# Editing a nanobody against bacterial single-stranded DNA-binding protein

Target, a bacterial single-stranded DNA-binding protein: MRGYSKVIIMGNLTRDPELKYLPSGTAVTSFTVAVSRNYVLQSGEQREETSFFSVIVWGKQAENCNQFLKKGSPVFVDGRLRQRSWEDKDGQRRSVVEIVGFTVQFLGGRPSPEQEFEEQEEIPLPEEELPF

Starting nanobody (the binder), numbered sequentially along the chain: QVQLQESGGGLVQPGGSLRLSCAASGLELPLYDASWYRQAPGKERELVATTNAQTGSTQYADSVKGRFTISRDNAKNTVSLQMNSLKPEDTAVYYCNLYEATYVLEKEYWGQGTQVTVSS

The two are predicted to dock like this:
């Protein structure tokens, strides 16, 4: 059975993006988006909930994200979910769910003249370059 | 700058309880897996308990299952370890550990430790 996932979020970066280049020369950037919502309980009490989502992008979009986003930058992300699991150096099983960004729109009002909102082709992770 | 400060250690009789606390500053706790490790004199540091940042799932060393409970309070940026039914073999320095692996970087932080002594 073929699966499907779709994720759309809008929020602010919690810290500056982090970039590396794979052995192939492909850029990879990761960043975390804080997504807040305000709601009112039946009691009338107001609450704020903030969630944190890890986003990863490849290629030209990775370079653009790293160049133009910084801590606090507002962003819109359209992508899919991906899960990674591994065993760390202490034998502990680790897992993470992250968003693979197809489209990242910079909402801070200073668009790159060369920025294009393009769907990122899915790129297989390099097996030997992951630190986990 | 990131700082982890453990507290709540001390001397306790067998069968007693202690609650350790780890206050984190300079980071956003929800991004990190949180763990407690311990090191007894002459032994290697060992994992005691861990909780996953995203799912909240927990894992415990066999020697502490049913007696210890790890928890986190993201609003207070703290991680806690409730230790019940303490035994002399639980005597150790307990360390708070925060860990995150992104595709680009690994980040790991340790506290300075707090002493727990279980003896009569």
């Amino acid at each position: 059975m073929r699966g499907y996932s779709k994720v759309i979020i809008m929020g602010n970066l919690t810290r500056d993006p982090e970039l590396k280049y794979l052995p192939s020369g492909t850029a990879v950037t990761s960043f975390t988006v804080a997504v807040s919502r305000n709601y009112v309980l039946q009691s009338g009490e107001q609450r704020e909930e903030t969630s944190f989502f890890s986003v990863i992008v490849w290629g030209k979009q990775a370079e653009n994200c790293n160049q133009f986003l910084k801590k606090g930058s507002p962003v819109f992300v359209d992508g899919r979910l991906r899960q990674r699991s591994w065993e760390d150096k202490d034998g502990q099983r680790r897992s993470v769910v992250e968003i693979v960004g197809f489209t990242v729109q910079f909402l801070g009002g200073r668009p790159s003249p060369e920025q294009e909102f393009e769907e990122q082709e899915e790129i297989p992770l390099p097996e030997e370059e992951l630190p986990f | 700058q990131v700082q982890l400060q453990e507290s709540g250690g001390g001397l306790v009789q067998p069968g007693g309880s202690l609650r350790l606390s780890c206050a984190a500053s300079g980071l956003e706790l929800p991004l990190y897996d949180a763990s407690w490790y311990r090191q007894a004199p002459g032994k290697e540091r060992e994992l005691v308990a861990t909780t996953n940042a995203q799912t909240g799932s927990t894992q415990y060393a066999d020697s502490v299952k049913g007696r210890f409970t790890i928890s986190r309070d993201n609003a207070k940026n703290t991680v806690s370890l409730q230790m019940n039914s303490l035994k002399p073999e639980d005597t150790a320095v307990y360390y708070c550990n925060l860990y995150e692996a992104t595709y680009v970087l690994e980040k790991e932080y340790w506290g300075q430790g707090t002493q727990v002594t279980v003896s009569s």

All structures and binding effects described here came from computation, not measurement.

## Trial 1: Y99E and Y103F

The Y99E/Y103F variant was predicted to bind far worse than the starting design, which remained the template for further edits. In the binder's CDR3 loop, Y99 had packed against target W86 and R94, while the Y103 side chain had hydrogen-bonded to target R82. The edits replaced one ring with a charge and stripped the other of its hydroxyl. No reliable pose emerged to separate their effects.

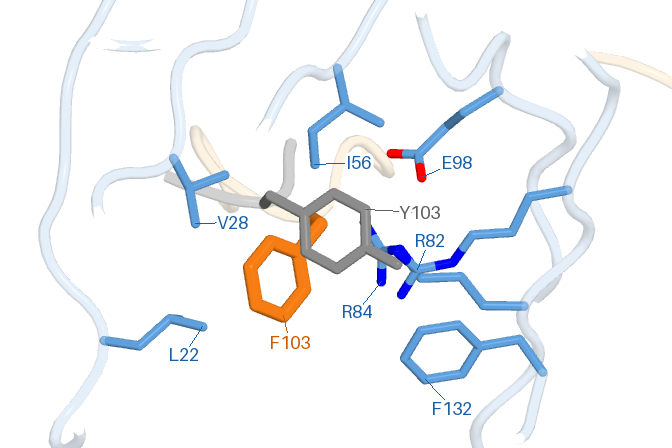
Y103F near target I56, R82 and R84, with the old side chain gray, the new one orange and target residues blue. The close-ups each come from a single predicted structure, whose polar contacts are dashed; the discussion ignores those that don't recur across predictions.

## Trial 2: Y103N and K107R

Y103N with K107R loosened the binder's predicted hold. The smaller N103 kept the backbone hydrogen bond to target K20 and formed one to R84, but lost contact with R82 and L130. Also in CDR3, R107 preserved the salt bridge to target E18 and added packing against R15. Losing the ring at 103 may have outweighed these gains.

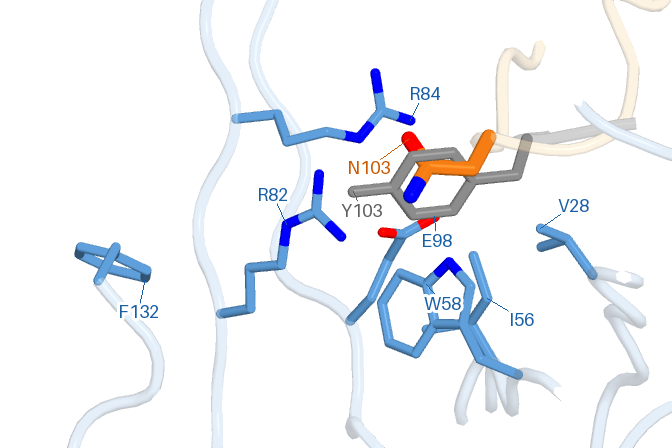
Y103N among target I56, R82 and R84.

## Trial 3: Q54D and E100W

Q54D and E100W rendered the binder less sticky in the prediction. In CDR2, D54 retained glutamine's contacts with target V96 and V97. In CDR3, W100 merely packed against target R15, where glutamate had formed a salt bridge. That lost charge pair was a plausible cause, although binder Y37 also switched its hydrogen bond from target D90 to Q92.

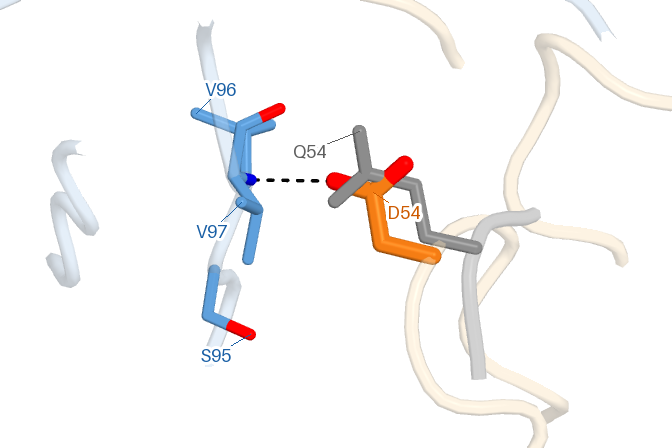
Q54D beside target S95, V96 and V97.

## Trial 4: L105G and K107R

The L105G/K107R variant was predicted to bind better and became the template. Glycine gave up leucine's packing against target E18, while R107 again bridged to E18 and leaned on R15. Binder Y103 lost its backbone hydrogen bond to target K20, and V104 its contact with L19. The contacts did not clearly explain the gain; glycine may have let CDR3 settle differently, but it was not tested alone.

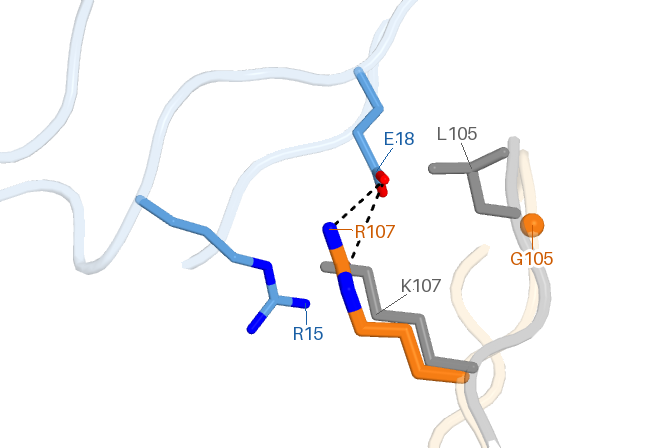
L105G and K107R near target R15 and E18.

## Trial 5: L31D and Y103F

With L31D and Y103F, binding was expected to fall sharply relative to the new template. In CDR1, L31 had rested against target T32 and F52, a largely nonpolar patch that would poorly repay aspartate for shedding water. Binder Y103 had packed against a surface including target V28, I56 and W58. Without a dependable pose, neither edit could be singled out.

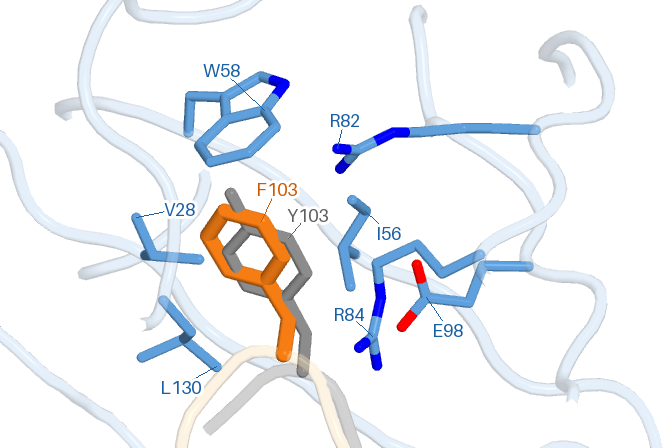
Y103F near target V28, I56, W58 and R84.

## Trial 6: Y99E and Y103F

Y99E and Y103F, now made on the updated template, were again expected to lower affinity greatly. Binder Y99 had been lying against target R94. Glutamate might in principle pair with that arginine, but no credible pose was found, so nothing suggested that a charge could replace the ring.

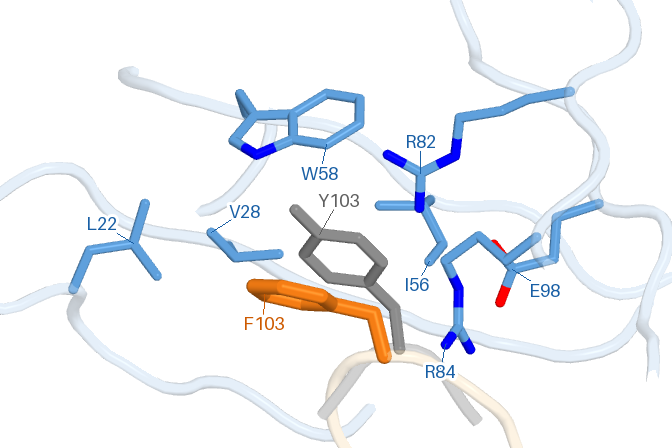
Y103F beside target V28, I56, W58 and R82.

## Trial 7: A101L

The A101L variant was predicted to bind far worse. Leucine still packed against target W86, as alanine had, but binder Y103 lost contact with target R84 and binder E108 lost its salt bridge to K89. The bulky nonpolar side chain apparently disturbed the rest of CDR3 without finding a new partner.

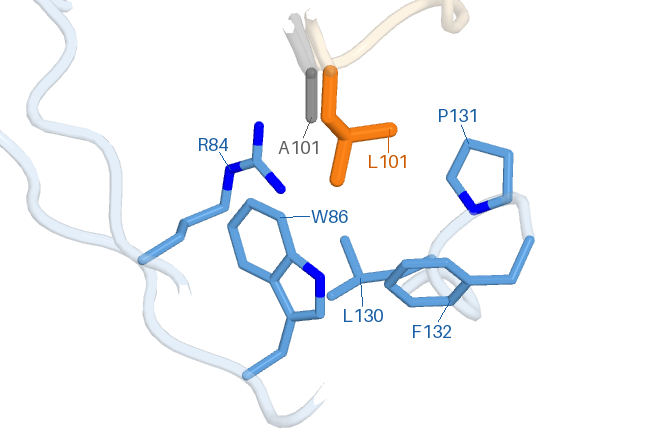
A101L near target R84 and W86.

## Trial 8: T102F and Y103W

T102F with Y103W left the modelled hold much looser. In CDR3, T102 had only grazed the target, whereas F102 pressed against target R15 and E18. W103 reached target L22 but lost W58 and E129. Binder N52 also lost its hydrogen bond to the target S95 backbone, and binder V104 its contact with S30. The enlarged neighbours may have crowded the interface.

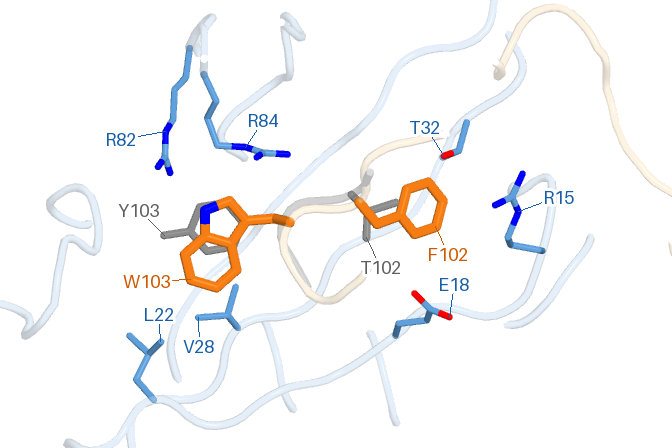
T102F and Y103W among target R15, E18, L22, V28 and R84.

## Trial 9: T102V and Y103F

T102V and Y103F made the binder much less sticky in the prediction. Each edit removed a hydroxyl. V102 made only glancing contact, and F103 stayed against target V28, I56 and W58 while leaving R82, R84 and E129. The pose shifted, and binder E108 lost its salt bridge to target K89. Valine may have suited the polar surroundings of 102 poorly, though its effect was not isolated.

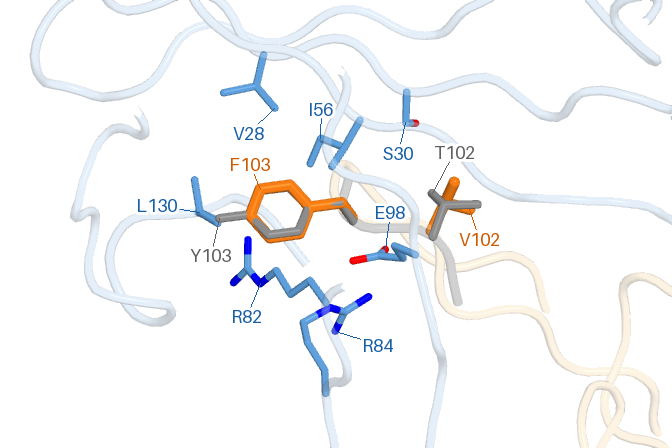
T102V and Y103F near target V28, S30, I56 and R84.

## Trial 10: L31Y and Q54I

The L31Y/Q54I variant was judged far worse than the template in predicted binding. Tyrosine may have been too large for leucine's place against target T32 and F52. Isoleucine, meanwhile, had no polar group with which to reproduce Q54's hydrogen bond to the target V97 backbone. Both explanations remained tentative because no trustworthy pose was obtained.

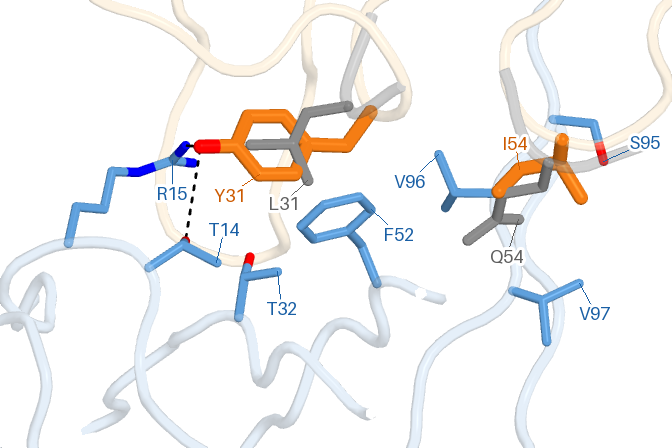
L31Y and Q54I near target T32, F52, V96 and V97.

## Trial 11: Y99G and Y103F

With Y99G and Y103F, binding was expected to drop steeply. G99 scarcely reached target R94, and binder T50 lost its hydrogen bond to target Q92. F103 still packed against target V28, I56 and R82 and regained the backbone hydrogen bond to K20. Removal of the ring at 99 therefore seemed the likelier cause.

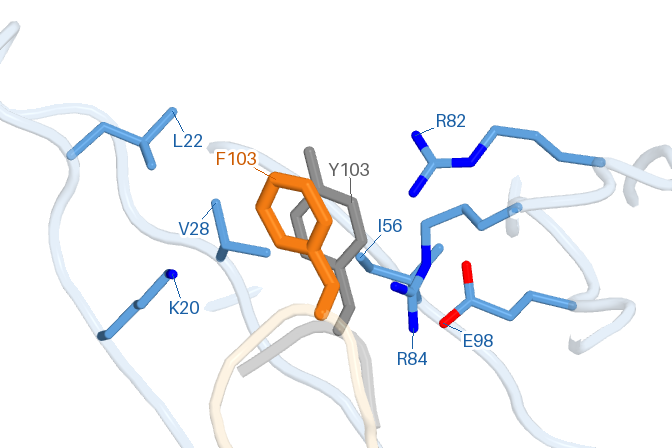
Y103F near target K20, V28, I56 and R82.

## Trial 12: N52F

N52F was expected to raise affinity, and this variant became the template. In CDR2, asparagine had hydrogen-bonded to the target S95 backbone. Phenylalanine gave up that bond and packed against target Q92, while framework residue Y37 added packing against target D90. Burying more surface here was apparently worth more than the hydrogen bond.

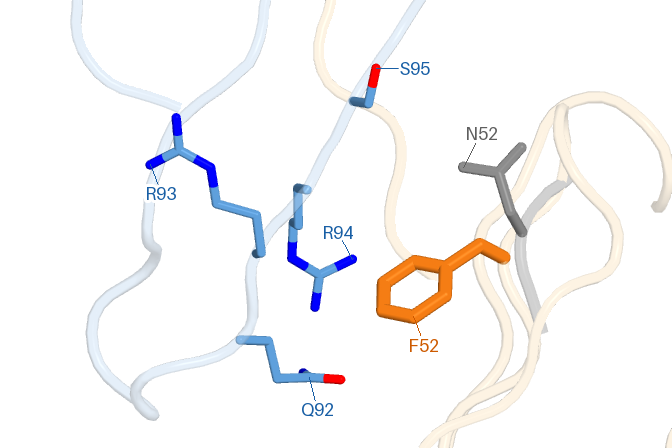
N52F beside target Q92, R93, R94 and S95.

## Trial 13: Y99I

The Y99I variant was predicted to bind worse. In this template, tyrosine packed against target W86 and R94; isoleucine lost W86 and only brushed R94. New packing by binder D33 against R94 did not compensate. Hydrophobicity alone seemed insufficient, perhaps because a flat ring lies better against arginine than a short, branched chain does.

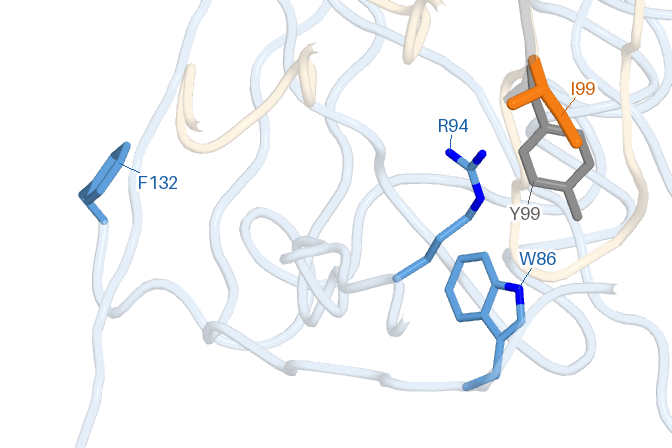
Y99I near target W86 and R94.

## Trial 14: L31I and A101D

L31I with A101D tightened the predicted hold, and both edits entered the template. I31 kept the contacts with target T32 and F52 and added T14. D101 still packed against target W86 and formed a salt bridge with R84, which leucine could not have done. Binder T102 gained hydrogen bonds to target E18 and, through its backbone, S30, while binder V104 regained L19. Either edit, or both, could have supplied the benefit.

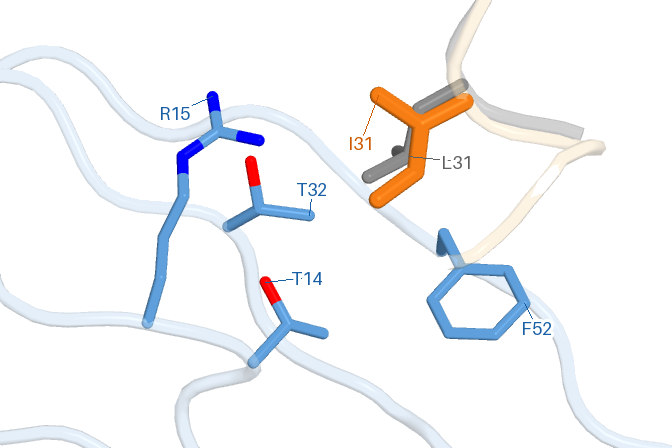
L31I near target T14, T32 and F52.

## Trial 15: V104I

V104I rendered the binder neither more nor less sticky in the prediction, so the template kept valine. Isoleucine covered the same target stretches, E18 to K20 and V28 to S30. Binder T102 lost its hydrogen bond to E18 and Y103 its backbone bond to K20, with no evident net cost. The extra carbon appeared tolerated but found no new partner.

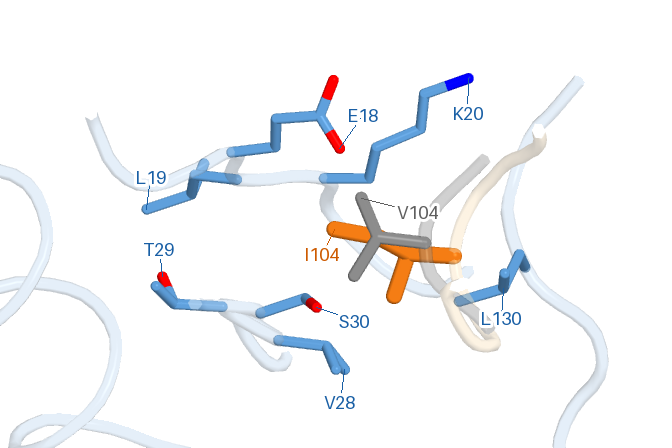
V104I against target E18, L19, K20, V28, T29 and S30.

## Trial 16: Y103F and R107K

The Y103F/R107K variant was judged about equivalent in predicted binding, and the template stood. F103 reproduced tyrosine's packing against target V28, I56, W58 and R84 and its backbone hydrogen bond to K20. K107 matched arginine's contacts with target E18 and R15, though binder T102 lost its bond to E18. The hydroxyl at 103 thus seemed dispensable here, suggesting that the earlier losses with Y103F owed more to its partner edits or to those templates.

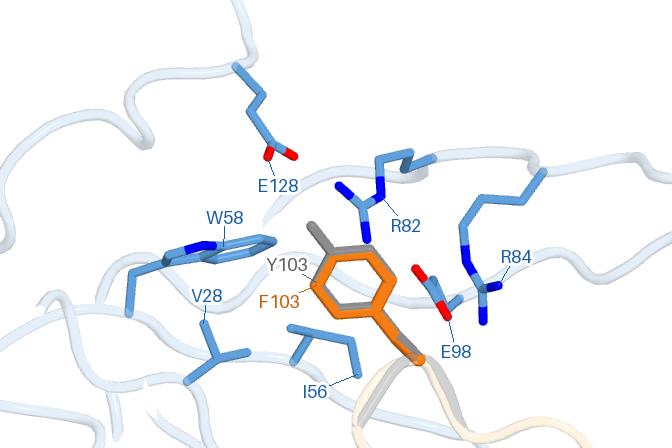
Y103F among target V28, I56, W58 and R84.

## Trial 17: Y99W

With Y99W, binding was expected to decrease relative to the template. Tryptophan packed against both target W86 and R94, where tyrosine in this template packed only against R94. However, binder V104 lost target L19, and binder E108 lost its salt bridge to K89. The larger ring may have gained local contact by displacing other parts of CDR3.

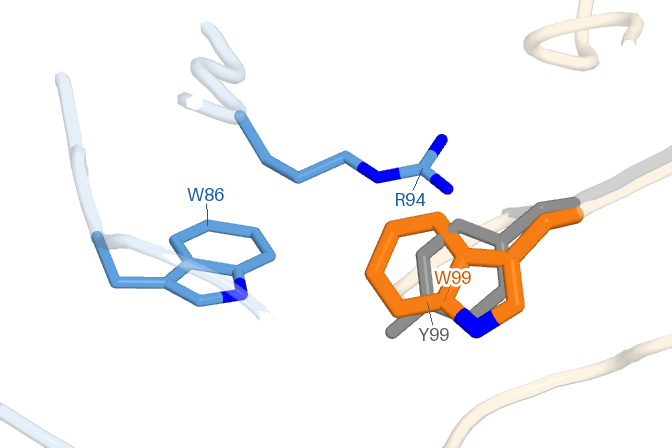
Y99W beside target W86 and R94.

## The resulting design

The best design was the template from trial 14, carrying L31I, N52F, A101D, L105G and K107R. It was predicted to bind far better than the starting nanobody, with a confidently modelled interface.

Final sequence: QVQLQESGGGLVQPGGSLRLSCAASGLELPIYDASWYRQAPGKERELVATTFAQTGSTQYADSVKGRFTISRDNAKNTVSLQMNSLKPEDTAVYYCNLYEDTYVGEREYWGQGTQVTVSS

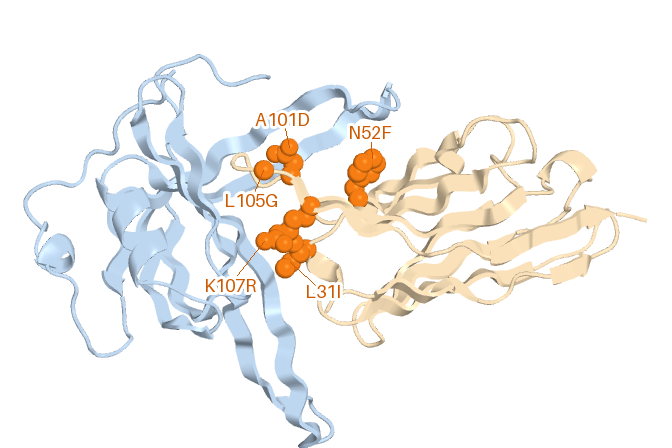
The final complex, with the target pale blue, the binder pale orange and the side chains changed from the start as orange spheres.

## What the target wants from a binder

The predictions favored a CDR3 that combined closely fitted packing with complementary charges. Tyrosine at binder 99, against target R94, outperformed both isoleucine and tryptophan. Position 103 suited tyrosine or, in the improved template, phenylalanine against target V28, I56 and W58, and 104 accepted valine or isoleucine. Binder D33, E100, D101 and E108 paired with target R94, R15, R84 and K89, respectively, while arginine or lysine at 107 paired with E18. The favored loop also kept a small, polar threonine at 102 and had glycine at 105.

Outside CDR3, the predictions favored an aliphatic side chain at binder 31 against target T32 and F52, and phenylalanine at binder 52 against target Q92. Binder Y37, T50 and Q54 supplied hydrogen bonds to target D90, Q92 and the V97 backbone.

The clearest changes to avoid were replacing Y99 and putting leucine at 101. Evidence from paired edits also argued, less firmly, against aspartate or tyrosine at 31, losing the acid at 100, nonpolar residues at 102, and asparagine or tryptophan at 103. Added bulk in CDR3 was repeatedly accompanied by lost contacts elsewhere, so the predictions favored side chains that fitted their own site without disturbing the rest of the loop.